Nanobody design against an arachnid Ig-like domain

The site on this Ig-like domain-containing protein from Arachnida mixes aromatic side chains on strands with loops carrying prolines and charged groups. A binder must cover the greasy parts while leaving the polar ones either wet or hydrogen-bonded.

Target sequence: MRMHALLVPALRLAKLDVSSAVIRGEPAWLNCSYTLEGDELYSVKWYKNNVEFYRFLPTDRPPGQKYDLQGVYVDLDQSVEGYVYLKRTDLNTEGVYRCEVSAEAPSFQTVREEKEVRVYGKSL

Starting nanobody: DVQLVESGGGLVQPGGSLRLSCAASGRTFSTRTMGWFRQAPGKEREFVVAINRRGETGDAVSLEGRFTISRDNAKNTVYLQINSLRPEDTAVYYCASADLSAGSGRIPVKVADYWGQGTLVTVSS

Here is the predicted structure of the unmutated complex.
């Protein structure tokens, strides 16, 4: 019988990033990078103001799903894992965005980070 | 930490086929998602096809299945088979690598962290 790998490093979130400027009416992106450290990925989820709008489950077919949320216009064809493409933005896009990554066995850990996103208007 | 070198580009006639190779060195090749992009003159770099560490693949739907990716982890090499070549396939083809653990379907340009220098494919009539 093998010993459990008790010293295996755990899942960690490496980086949470967004487009350098979110400009009203233009597209934007969100990126949540993570290191599994020997775990298998269970899910990646994105929330705006605590409302889930995107999840990626590797075992689902298709693995990516989106949920309608005003101001958040996900393009699933251009999104994968923790990377989400918003095909357009508006004033309702502004809010607190949270990425949540969950691993399967052996760790079953969940890690999360959040970042405030502000939306800027074009001057005309 | 990852170096990617493409080869196999050249001049081909319409309707022909071509096989590109991408040799990878450095980091653990077998755990990364690998893909091919292309850039035609005056156009933005566009996604062609990707293969994840489990061998699952995805391609750009507009390419009508003419582009097939494969990988050989023993040789740290990724291949692109291009069939039924058309003049609009003329481009520099780039190999790319991304730290995607389970994704399939595509590699967003901003997620690709290592790139080759490219190999030119010219399709002439």
């Amino acid at each position: 019988m093998r010993m459990h790998a008790l010293l295996v490093p755990a899942l960690r979130l490496a980086k949470l990033d967004v487009s350098s400027a979110v400009i009203r009416g233009e597209p934007a992106w969100l990126n949540c990078s993570y290191t599994l450290e020997g775990d298998e990925l269970y899910s990646v989820k994105w929330y705006k103001n605590n409302v889930e709008f995107y999840r990626f489950l590797p075992t689902d077919r298709p693995p990516g799903q989106k949920y309608d949320l005003q101001g958040v216009y996900v393009d699933l064809d251009q999104s994968v894992e923790g990377y989400v493409y918003l095909k357009r933005t508006d004033l309702n896009t502004e809010g607190v965005y949270r990425c949540e990554v969950s691993a399967e066995a052996p760790s079953f850990q969940t890690v999360r980070e959040e970042k405030e996103v502000r939306v800027y208007g074009k001057s005309l | 930490d990852v170096q990617l070198v493409e080869s196999g580009g050249g001049l081909v006639q319409p309707g022909g086929s071509l096989r590109l190779s991408c040799a990878a060195s450095g980091r653990t090749f077998s755990t990364r998602t690998m893909g091919w992009f292309r850039q035609a003159p005056g156009k933005e770099r566009e996604f062609v096809v990707a293969i994840n560490r489990r061998g699952e693949t995805g391609d750009a739907v507009s390419l009508e299945g003419r582009f097939t990716i494969s990988r050989d982890n023993a040789k740290n090499t990724v291949y692109l088979q291009i069939n039924s070549l058309r003049p609009e396939d003329t481009a520099v083809y780039y190999c790319a690598s991304a730290d995607l653990s389970a994704g399939s379907g595509r590699i967003p340009v901003k997620v690709a962290d290592y790139w080759g220098q490219g190999t030119l494919v010219t399709v002439s009539s």

All structures and binding effects described here are inferred by computation, not observed. Numbering is sequential along each chain, rather than by an antibody scheme.

At the start, the binder's CDR2 residues R53 and R54 form salt bridges with target E40. Its CDR3 hydrogen-bonds to target E81 and rests against target W29, P58, V80 and Y83. Each design mutates the running best, initially this nanobody.

1. Two CDR3 mutations, P to V at position 108 and V to D at position 111, bring a large predicted loss. Binder P108 and V111 originally lie against target Y83, with P108 also meeting V80, and the variant cannot be placed reliably. Losing proline's rigidity or putting a charge against an aromatic ring could be responsible.

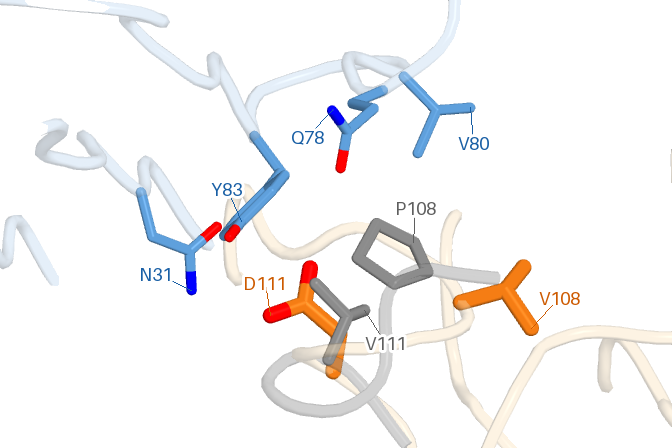
P to V at position 108 and V to D at position 111 are overlaid on the earlier pose near target V80 and Y83, with old side chains gray, new ones orange and target residues blue. Dashes in these pictures mark polar contacts in a single prediction; the text counts only contacts that most of the models share.

2. With R to M at position 54 and S to R at position 101, predicted affinity rises. Binder position 54 gives up its salt bridge to target E40, apparently a dispensable one. Position 101 loses serine's side-chain hydrogen bond to target E81 but keeps the backbone bond, while binder A102 gains contact with target F56. This becomes the running best.

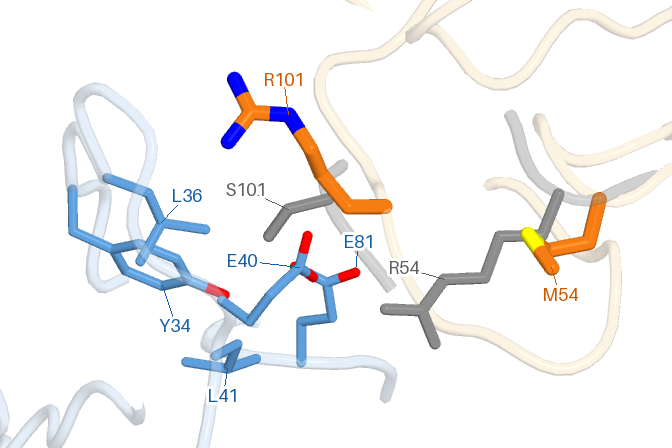
R to M at position 54 and S to R at position 101, with target E40 and E81.

3. Combining D to N at position 99 with S to A at position 104 outperforms the running best in silico. Binder D99 only grazes target Y34 and E81, whereas neutral N99 hydrogen-bonds to the Y34 backbone and may ease repulsion from E81. Position 104 makes no lasting contact either way, and binder E56 gains a salt bridge to target R61. Both mutations carry forward.

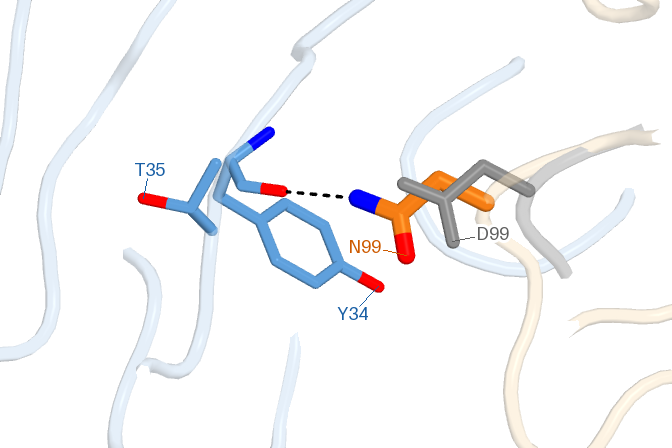
D to N at position 99, with target Y34 and T35.

4. G to L at position 103 and P to M at position 108 make predicted affinity fall sharply. No dependable binding arrangement emerges. Binder G103 had offered its backbone to target E81, and P108 had covered V80 and Y83. Replacing glycine and proline together may distort the loop.

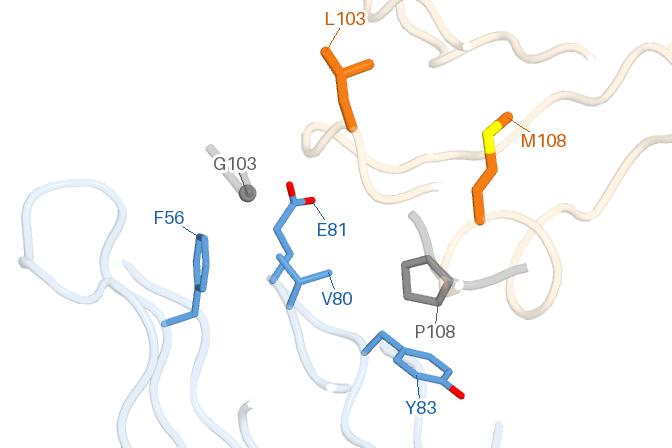
G to L at position 103 and P to M at position 108, with target V80, E81 and Y83.

5. A design with N to F at position 99 and A to Q at position 102 underperforms badly in silico, and its placement is uncertain. Phenylalanine cannot make asparagine's side-chain bond to target Y34. Binder A102 had nestled against target F56 and P58 while its backbone bonded to E81, a spot where glutamine may be too long.

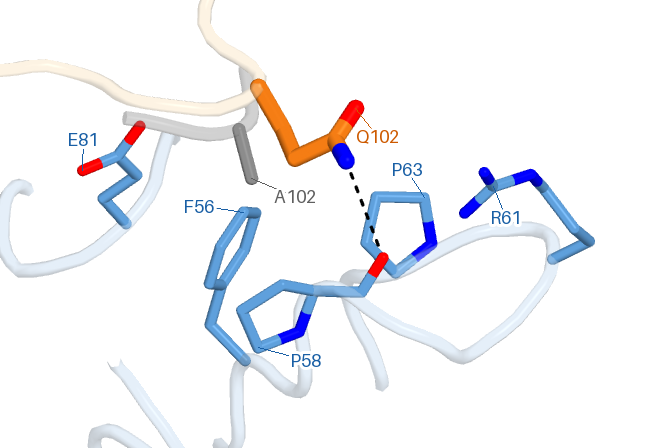
A to Q at position 102, with target F56, P58 and E81.

6. A large predicted loss follows R to L at position 53 and A to I at position 102. No trustworthy pose remains. Leucine cannot replace the binder's salt bridge to target E40, and branched isoleucine may crowd the spot alanine fills beside target F56 and P58.

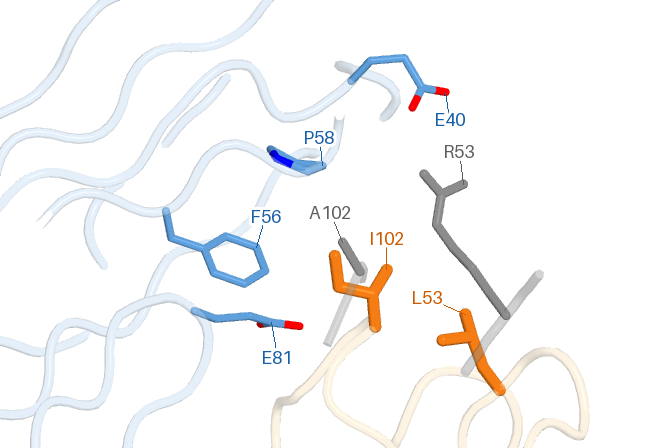
R to L at position 53 and A to I at position 102, with target E40, F56 and P58.

7. Changing A to S at position 104 and K to R at position 110 leaves predicted affinity essentially unchanged. Binder R110 keeps lysine's contact with target W29 and adds Y83, as suits a flat cation among aromatic rings. Position 104 stays disengaged, and binder E56 loses its salt bridge to target R61. Neither mutation is kept.

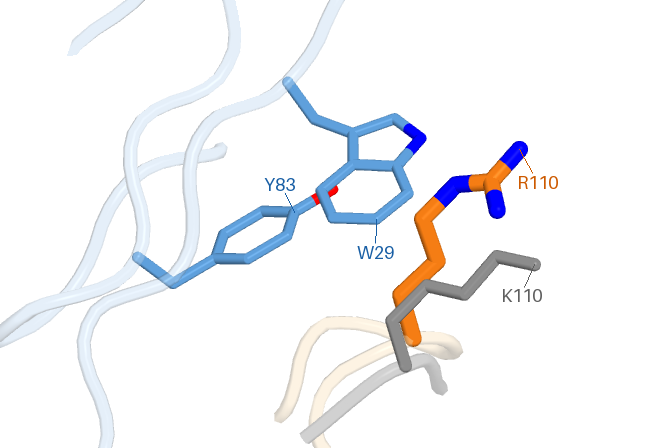
K to R at position 110, with target W29 and Y83.

8. Predicted affinity falls steeply with N to H at position 99 and L to N at position 100. The variant finds no convincing fit. Histidine may not reproduce the bond to target Y34, and polar asparagine is probably a poor substitute for the leucine lying against target V80 and E81.

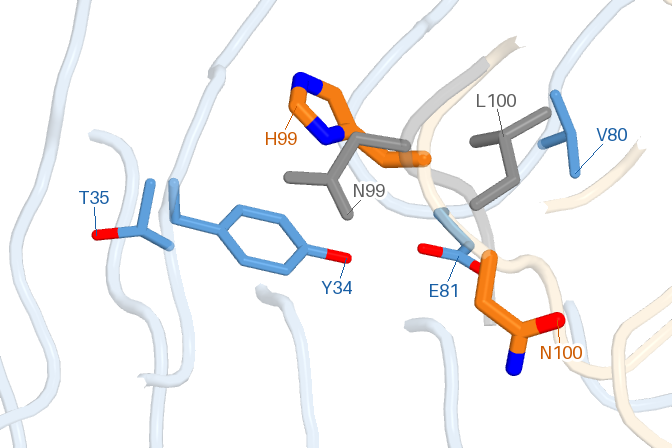
N to H at position 99 and L to N at position 100, overlaid on the earlier pose near target Y34, V80 and E81.

9. L to P at position 100, paired with V to L at position 111, gives a large predicted loss. The binder's position becomes unclear. Proline restricts the backbone and removes leucine's reach toward target V80, while leucine at 111 changes the shape presented to target Y83. Either could be the cause.

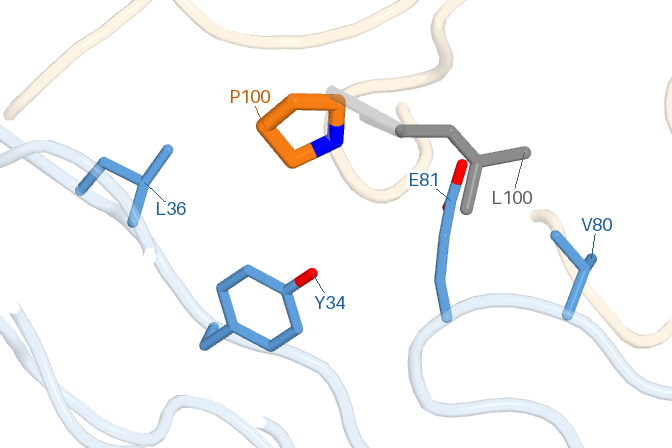
L to P at position 100, with target V80 and E81.

10. Reverting N to D at position 99 and R to S at position 101 underperforms in silico. The binder loses asparagine's bond to target Y34 and arginine's contact with target L36, though the backbone at 101 still holds E81. The restored negative charge may also be unwelcome near that glutamate.

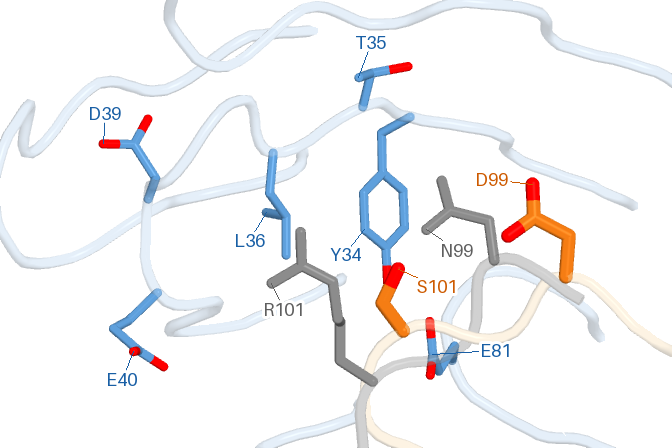
N to D at position 99 and R to S at position 101, with target Y34, L36 and E81.

11. For N to R at position 99 and G to Q at position 103, the result is a predicted loss. Binder R99 merely brushes target Y34 and its surroundings, and Q103 trades a backbone bond to E81 for contact with V80. The salt bridge from binder E56 to target R61 also disappears. Loose contacts seem not to repay the lost polar bonds.

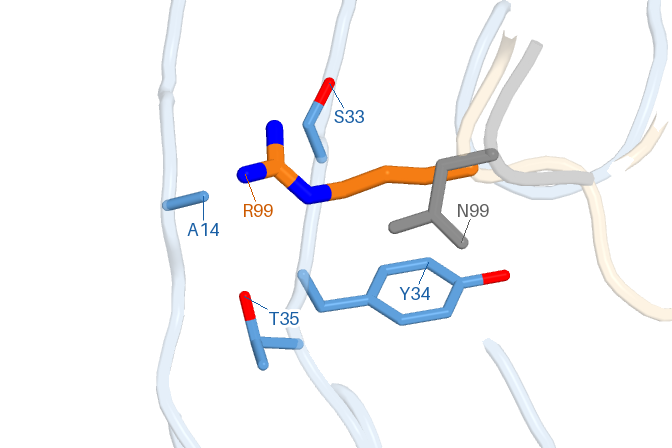
N to R at position 99, with target S33, Y34 and T35.

12. G to D at position 105 and V to I at position 111 yield a large predicted gain. Previously disengaged, binder position 105 now meets target P63, while I111 brings a larger hydrophobic group to Y83. The pose shifts: binder R106 reaches target D77, E56 rests against target R61, and R101 leaves L36 and takes over the Y34 backbone bond from N99. Binder R53 releases target E40. This is the new running best, though neither mutation can be credited alone.

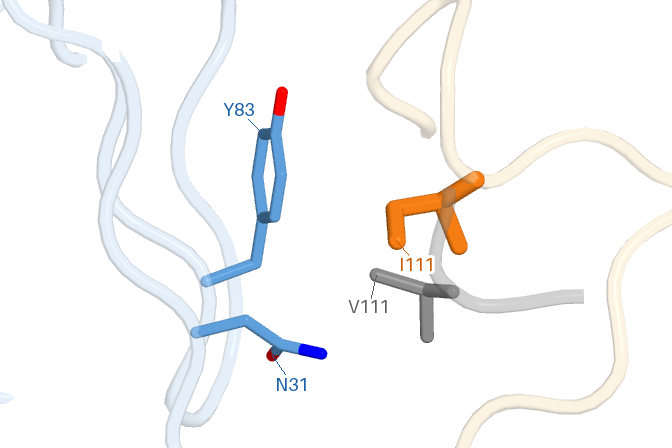
V to I at position 111, with target N31 and Y83.

13. After D to Y at position 59 and R to G at position 101, predicted affinity rises. Binder G101 gives up arginine's contacts with target Y34 and its salt bridge to E81, retaining the backbone bond. Position 59 only skims target D77 either way, but binder framework residue V61 now touches D77 and bonds to it through the backbone. Removing a negative charge near D77 may allow this approach. Both mutations are kept.

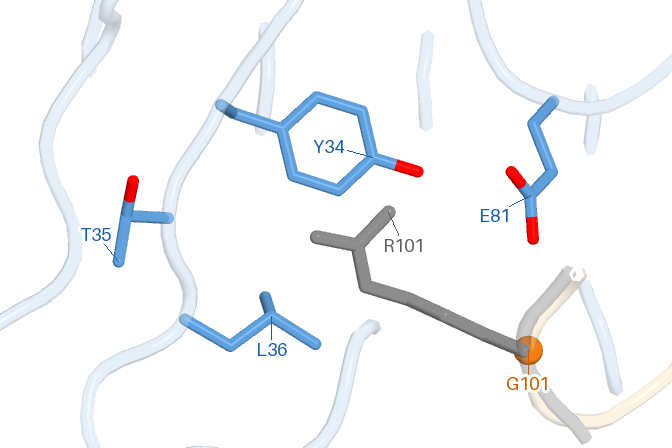
R to G at position 101, with target Y34, L36 and E81.

14. The pairing of Y to R at position 59 and G to L at position 101 underperforms in silico. Binder R59 remains at the fringe of target D77 despite their opposite charges. L101 keeps the backbone bond and adds contact with target L41 and E81, so the contacts do not explain the loss.

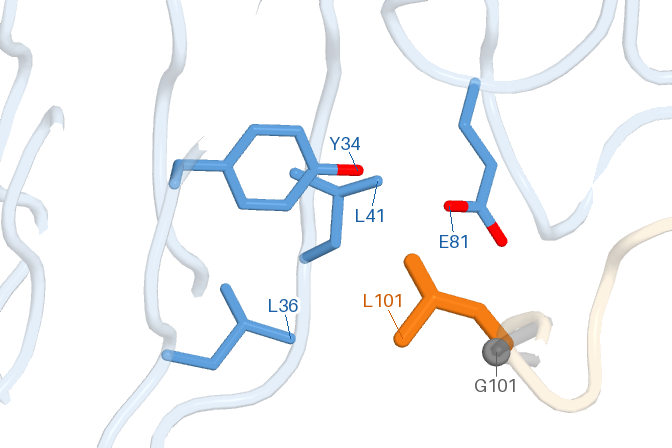
G to L at position 101, with target L41 and E81.

15. Predicted affinity falls with G to S at position 103 and I to Q at position 111. Binder S103 presses on target F56 and P58, which glycine only skirts. Q111 still meets target Y83, but its polar amide may suit the ring less well. Binder V61 loses its bond to target D77, and L100 its contact with E81.

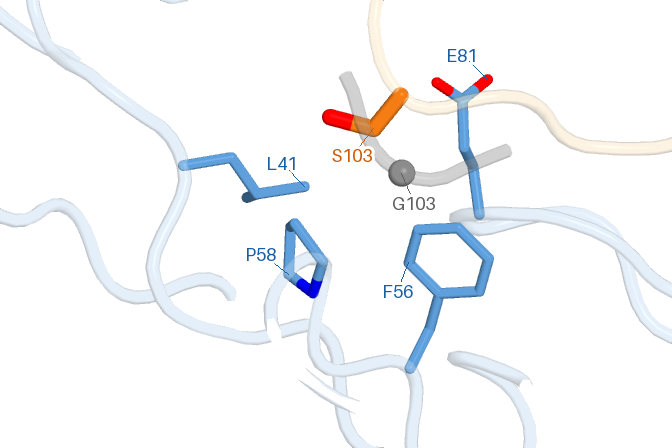
G to S at position 103, with target F56 and P58.

Design 13 is the best overall, with a confidently modelled interface and a large predicted gain over the start. It carries M54, Y59, N99, G101, A104, D105 and I111.

Final nanobody: DVQLVESGGGLVQPGGSLRLSCAASGRTFSTRTMGWFRQAPGKEREFVVAINRMGETGYAVSLEGRFTISRDNAKNTVYLQINSLRPEDTAVYYCASANLGAGADRIPVKIADYWGQGTLVTVSS

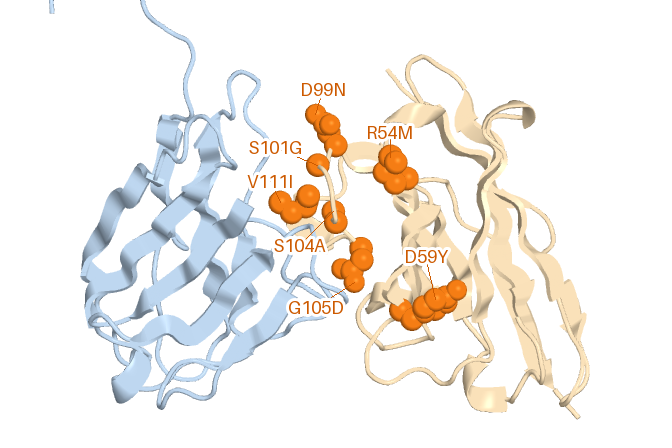
The final complex, with the target pale blue, the binder pale orange and side chains that differ from the start as orange spheres.

The predictions favor a binder that covers target V80, Y83 and W29, using hydrophobic L100, rigid P108, branched I111 and a long cation at 110, either lysine or arginine. Polar contacts complete the interface: the backbone of binder G101 holds target E81, V109 bonds through its backbone to Q78, and V61 and positively charged R106 engage D77. Binder D105 sits against target P63, while the starting salt bridges to E40 appear expendable.

The predictions also favor keeping the binder small at 102 and 103, with alanine and glycine, and retaining asparagine at 99. They discourage replacing L100 or P108, or putting a polar group at 111. Because the mutations come in pairs, these preferences remain inferences, and extra contacts alone do not ensure a predicted gain.